# Designing a nanobody against a homing endonuclease domain

The target is a DOD-type homing endonuclease domain-containing protein from the Parcubacteria group.

Target sequence: MPFSPRANLKIQIPSWIISNKKYIVRYLRGLYEAEGSYSVHKPTYTYKVRFSNSNISMLENVSKLVTKIGFHPHRSKKMIQLSKKNEVLKFLKLIQFRKY

Starting nanobody (both chains are numbered sequentially): QVQLQESGGGLVQAGGSLRLSCAASGTLSSYNTAGWYRQAPGKEREFVATIFSTGNTYYADSVKGRFTISRDNAKNTVYLQMNSLKPEDTAVYYCAVSKEYAIRKISVFAYWGQGTQVTVSS

All structures and binding outcomes here are computed, not measured.

## 1. Y101L/K105L

Problem: In the binder's CDR3, Tyr101 pairs backbones with target Tyr38, while Lys105 hydrogen-bonds to target Glu35, Ser37 and Ser52. What happens if both become leucine?

Solution: The variant is predicted to bind far more weakly, so the starting design remains the current lead. No reliable pose emerges, perhaps because leucine cannot supply lysine's side-chain hydrogen bonds.

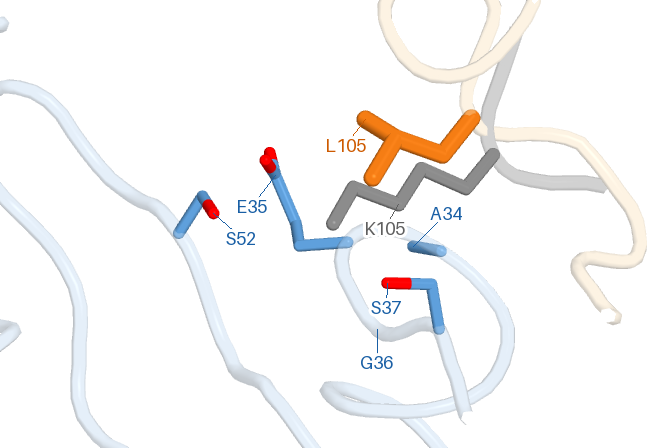
K105L near target Glu35, Ser37 and Ser52, with the old side chain gray, the new one orange and target residues blue. These views use one predicted model apiece and draw its polar contacts as dashes; the discussion ignores those that don't recur across predictions.

## 2. T54L/N56R

Problem: In CDR2, Thr54 grazes target Tyr100 and Asn56 grazes target Arg98. Do larger side chains help?

Solution: Predicted binding is essentially unchanged, and neither swap is kept. Leu54 rests against target Lys99 and Tyr100, and Arg56 hydrogen-bonds to the latter's backbone. Added contacts need not bring a gain.

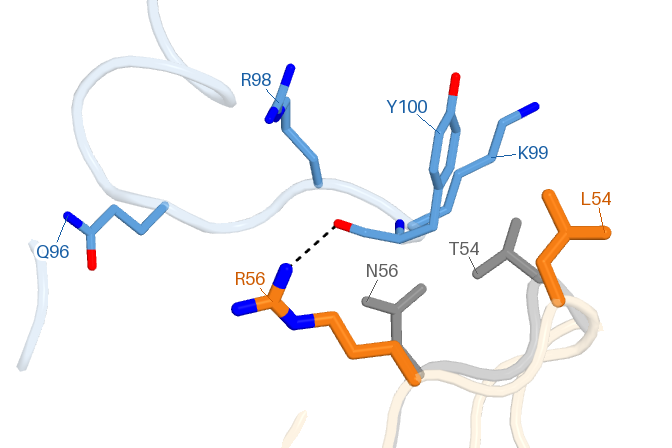
T54L/N56R beside target Arg98, Lys99 and Tyr100.

## 3. Y101L/I103V

Problem: Binder Tyr101 lies against target Tyr38, and Ile103 against target Glu33 and Phe97. Will smaller hydrophobic residues do?

Solution: The predicted effect is strongly negative. Both replacements keep those contacts, but binder Arg104 loses its backbone hydrogen bond to target Glu33, and Lys105 its bond to target Ser37. The loop may sit less snugly.

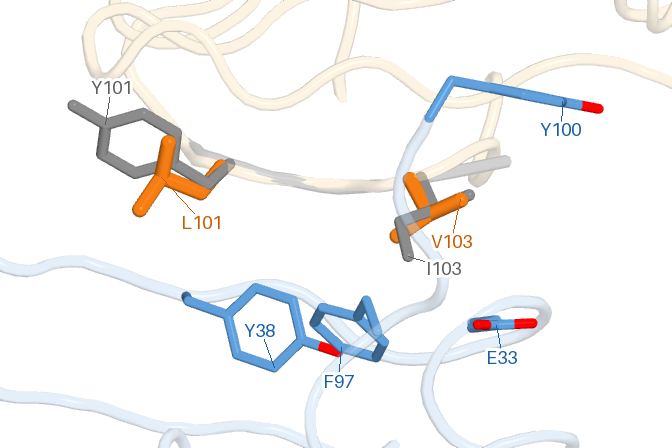
Y101L/I103V with target Glu33, Tyr38 and Phe97.

## 4. E100S/R104Y

Problem: Binder Glu100 forms a salt bridge with target Arg50, and Arg104 bonds to target Glu33 through their backbones. What does removing both charges do?

Solution: It is predicted to impair binding severely, leaving no dependable pose. Lost attraction to these oppositely charged target residues is a plausible cause.

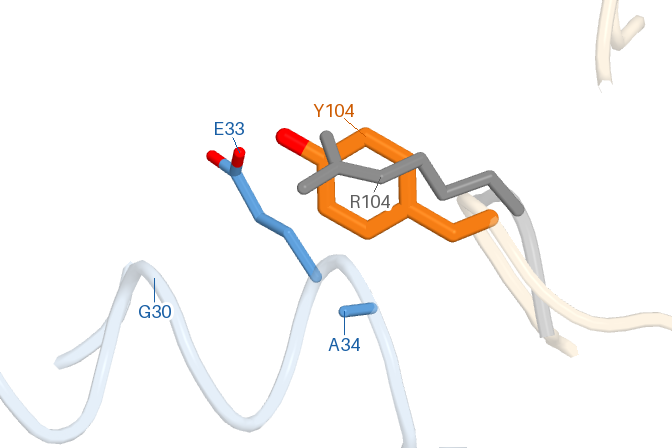
R104Y, overlaid on the lead's pose, near target Glu33 and Ala34.

## 5. Y101T/I103D

Problem: Binder Tyr101 and Ile103 cover target Tyr38, Glu33 and Phe97. Can small polar residues take over?

Solution: The pair is computed to be highly unfavorable, and the docking is uncertain. Threonine offers less packing surface, and aspartate may repel target Glu33.

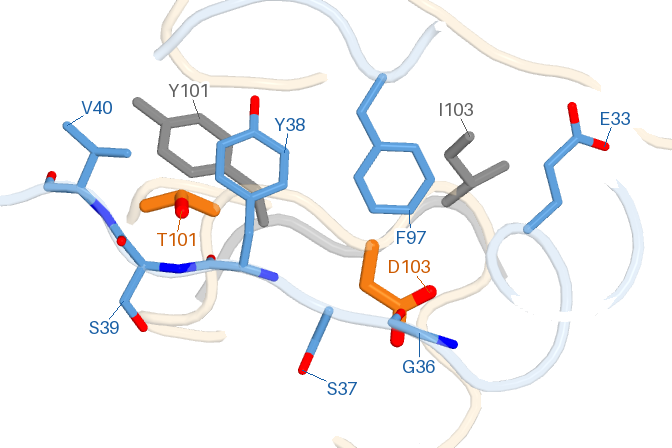
Y101T/I103D, overlaid on the lead's pose, with target Glu33, Tyr38 and Phe97.

## 6. T54I/E100D

Problem: Binder Thr54 skims target Tyr100, while Glu100 contacts target Ser37 and Arg50. How do a greasier residue and a shorter acid fare?

Solution: This variant is predicted to bind more tightly and becomes the current lead. Asp100 leaves the salt bridge to lie against target Tyr38 and hydrogen-bond to Ser39. Ile54 only brushes target Phe97, but binder Phe52, Asn56 and Tyr58 gain contacts with target Phe97, Lys99 and Gln96, respectively. The shorter acid may fit the target strand better, though either swap could contribute.

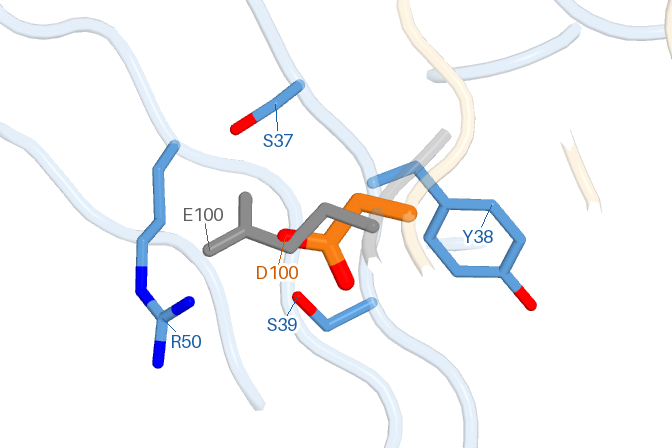
E100D among target Ser37, Tyr38, Ser39 and Arg50.

## 7. Y58L/Y101F

Problem: Binder Tyr58 hydrogen-bonds to the backbone of target Gln96, and Tyr101 sits against target Tyr38. Are their hydroxyls dispensable?

Solution: The swaps are predicted to weaken binding sharply, with no trustworthy pose. Leucine's inability to make the Tyr58 side-chain bond may be part of the cost.

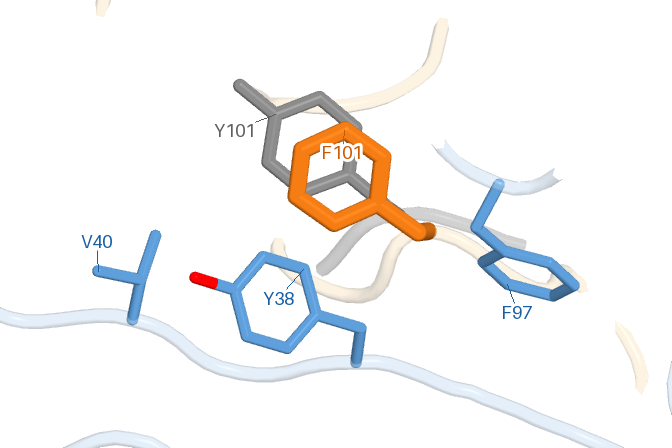
Y101F, overlaid on the lead's pose, near target Tyr38, Val40 and Phe97.

## 8. A102S/K105R

Problem: Binder Ala102 lightly touches target Gly36, Ser37 and Phe97; Lys105 hydrogen-bonds to target Glu35 and Ser52. Are conservative swaps tolerated?

Solution: Much weaker binding is predicted, and the pose is unresolved. Both replacements are larger and may crowd the target around Gly36.

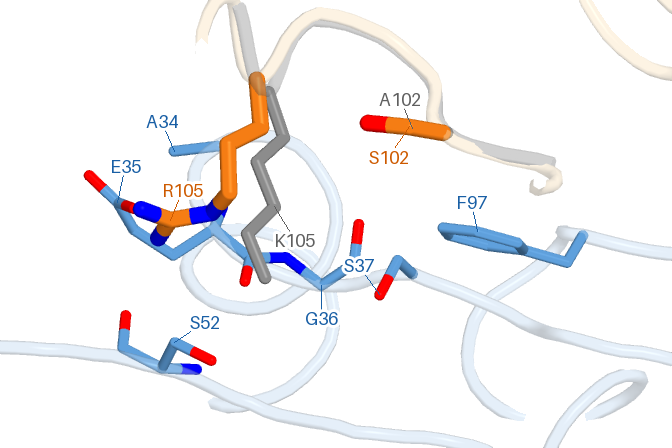
A102S/K105R, overlaid on the lead's pose, with target Glu35, Gly36, Ser37 and Ser52.

## 9. N32Q/Y101F

Problem: Asn32 in CDR1 grazes target Val40, and binder Tyr101 pairs with target Tyr38. What follows from lengthening one and trimming the other?

Solution: The computed effect is very unfavorable. Phe101 preserves the pairing, but Gln32 finds no steady partner, and CDR2 loses contacts with target Gln96 and Phe97. The missing hydroxyl may matter, though the contacts do not show how.

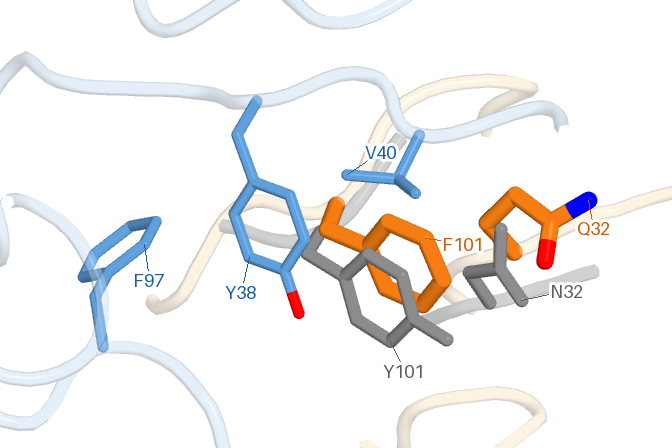
N32Q/Y101F beside target Tyr38, Val40 and Phe97.

## 10. N32F/Y101S

Problem: Binder Asn32 is just within reach of target Val40, while Tyr101 rests on target Tyr38. Can the aromatic ring move to CDR1?

Solution: The variant is predicted to bind far more weakly and has no convincing pose. A ring at 32 apparently cannot replace the packing at 101.

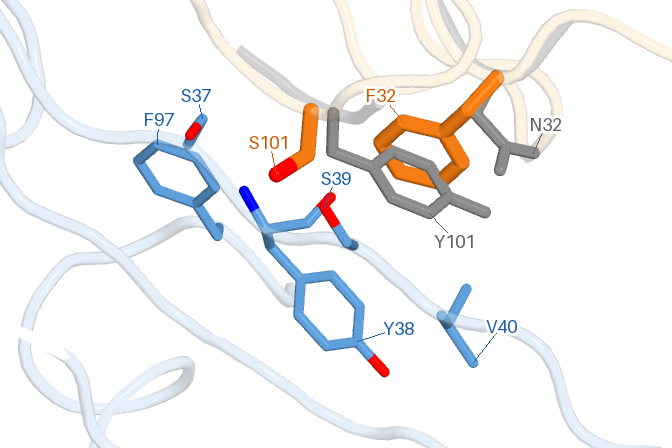
N32F/Y101S, overlaid on the lead's pose, near target Tyr38 and Val40.

## 11. A34V/D100E

Problem: Ala34 in CDR1 has no stable target contact, and binder Asp100 hydrogen-bonds to target Ser39. What if each grows?

Solution: The predicted effect is negative. Glu100 returns to target Ser37 and Arg50, and binder Lys105 loses its packing against target Gly36. Val34 stays off the target, which suggests the longer acid is responsible, although valine could act indirectly.

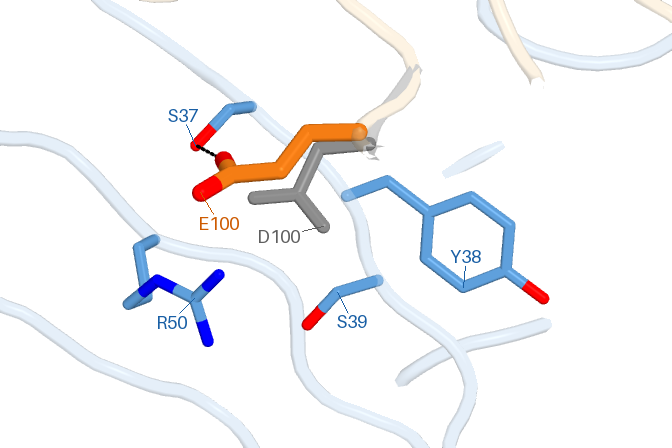
D100E with target Ser37, Ser39 and Arg50.

## 12. D100E/K105R

Problem: Binder Asp100 engages target Tyr38 and Ser39, and Lys105 bonds to the backbone of target Glu35. Do longer residues of the same charge serve?

Solution: They are predicted to impair binding greatly. Glu100 again bridges to target Arg50, Arg105 bonds to target Ser37 and Ser52 but not Glu35, and CDR2 releases target Gln96 and Phe97. Shape seems to matter beyond charge.

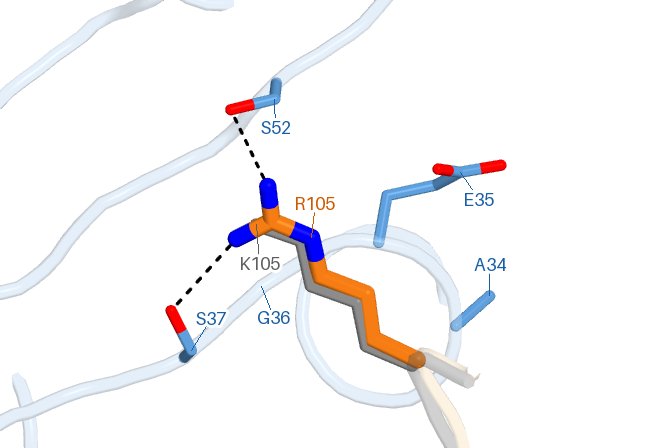
K105R near target Glu35, Gly36, Ser37 and Ser52.

## 13. Y101D/I103L

Problem: Binder Tyr101 contacts target Tyr38, and Ile103 contacts target Glu33 and Phe97. How do an acid and an isomer compare?

Solution: Binding is predicted to weaken drastically, without a credible pose. Replacing a ring with a small charged group is probably the greater disruption.

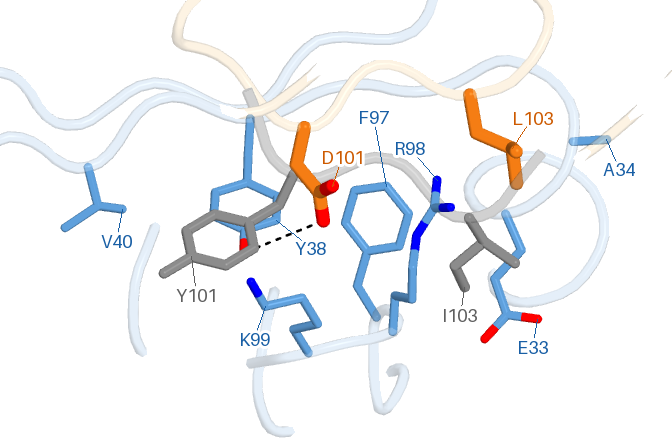
Y101D/I103L with target Glu33, Tyr38 and Phe97.

## 14. I54T/Y101D

Problem: Binder Ile54 brushes target Phe97, and Tyr101 leans on target Tyr38. What if threonine returns alongside an aspartate?

Solution: The predicted effect is heavily negative, and the binder's placement is unclear. The starting design accommodates Thr54, so suspicion falls on Asp101.

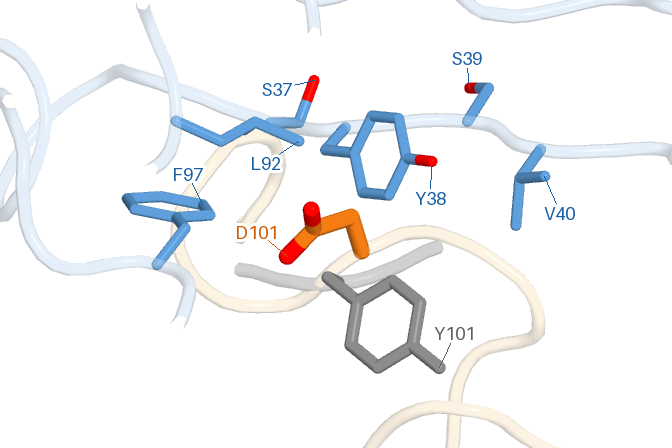
Y101D, overlaid on the lead's pose, near target Tyr38, Val40 and Phe97.

## 15. D100F/R104H

Problem: Binder Asp100 bonds to target Ser39, and in the current lead Arg104 forms a salt bridge with target Glu33. Can rings substitute?

Solution: This combination is computed to be deeply unfavorable, with no settled pose. Phenylalanine's side chain cannot hydrogen-bond, and the shorter, mostly neutral histidine likely gives up the salt bridge.

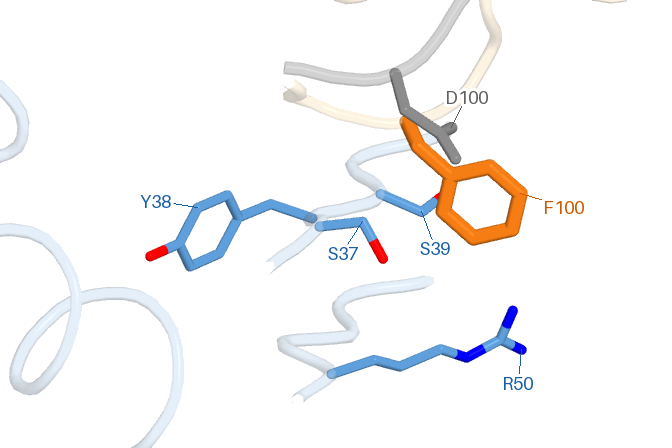
D100F among target Ser37, Tyr38, Ser39 and Arg50.

## 16. N32S/N56Y

Problem: Binder Asn32 skims target Val40, and Asn56 lies against target Lys99. What comes of shrinking one and enlarging the other?

Solution: The variant is predicted to bind much more weakly. Ser32 has no lasting contact, and Tyr56 still meets Lys99. Binder Asp100 gains a salt bridge to target Arg50, but Tyr58, Asp100 and Arg104 each lose a contact, suggesting a shifted interface.

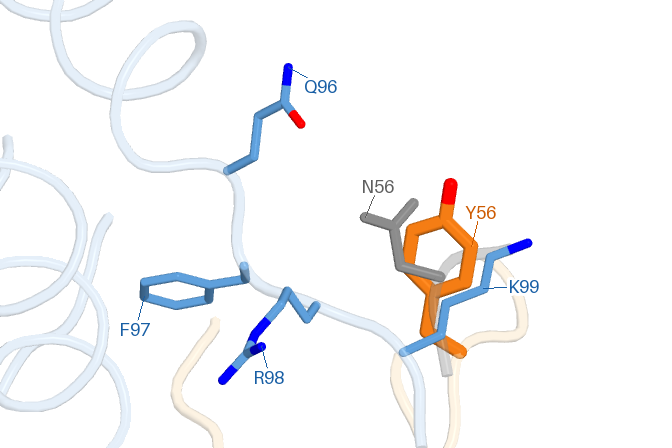
N56Y beside target Gln96, Phe97, Arg98 and Lys99.

## 17. G55N/I103R

Problem: Gly55 in CDR2 makes no steady contact, while binder Ile103 sits against target Glu33 and Phe97. What do an amide and a positive charge bring?

Solution: The swaps are predicted to improve binding, and both are kept. Arg103 leaves Phe97 and forms a salt bridge with Glu33, while Asn55 grazes target Lys99. Binder Phe52 and Tyr101 now meet target Arg98, and Asn56 bonds to the Lys99 backbone, though Tyr58 lets go of target Gln96. Charge pairing is a likely benefit, but neither swap is tested alone.

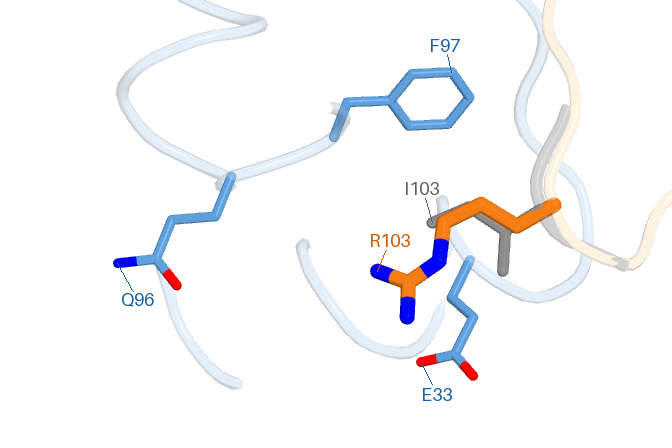
I103R with target Glu33, Gln96 and Phe97.

## What the predictions favor

The best design carries T54I/G55N/E100D/I103R and is predicted to bind far more tightly than the start, with a confidently modelled interface.

Final sequence: QVQLQESGGGLVQAGGSLRLSCAASGTLSSYNTAGWYRQAPGKEREFVATIFSINNTYYADSVKGRFTISRDNAKNTVYLQMNSLKPEDTAVYYCAVSKDYARRKISVFAYWGQGTQVTVSS

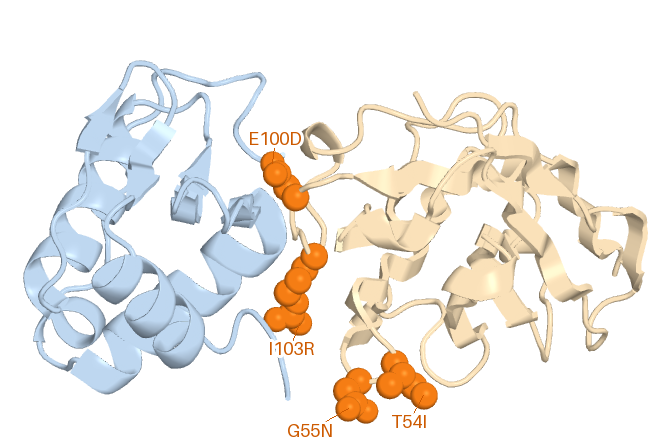
The final complex, with the target pale blue, the binder pale orange and side chains that differ from the start as orange spheres.

Because the swaps come in pairs, individual preferences are inferences. CDR3 carries most of the interface, and the predictions favor a short acid at binder position 100 for target Ser39, tyrosine at 101 against target Tyr38, Val40 and Arg98, and arginines at 103 and 104 for target Glu33. Lysine at 105 suits the backbone of target Glu35 and the nearby Ser37 and Ser52. In CDR2, aromatic Phe52 and hydrogen-bonding Asn56 and Tyr58 hold the target loop from Phe97 to Lys99.

The predictions argue against replacing binder Tyr101, Arg104 or Lys105, even with similar residues, and against lengthening Asp100 just to reach target Arg50.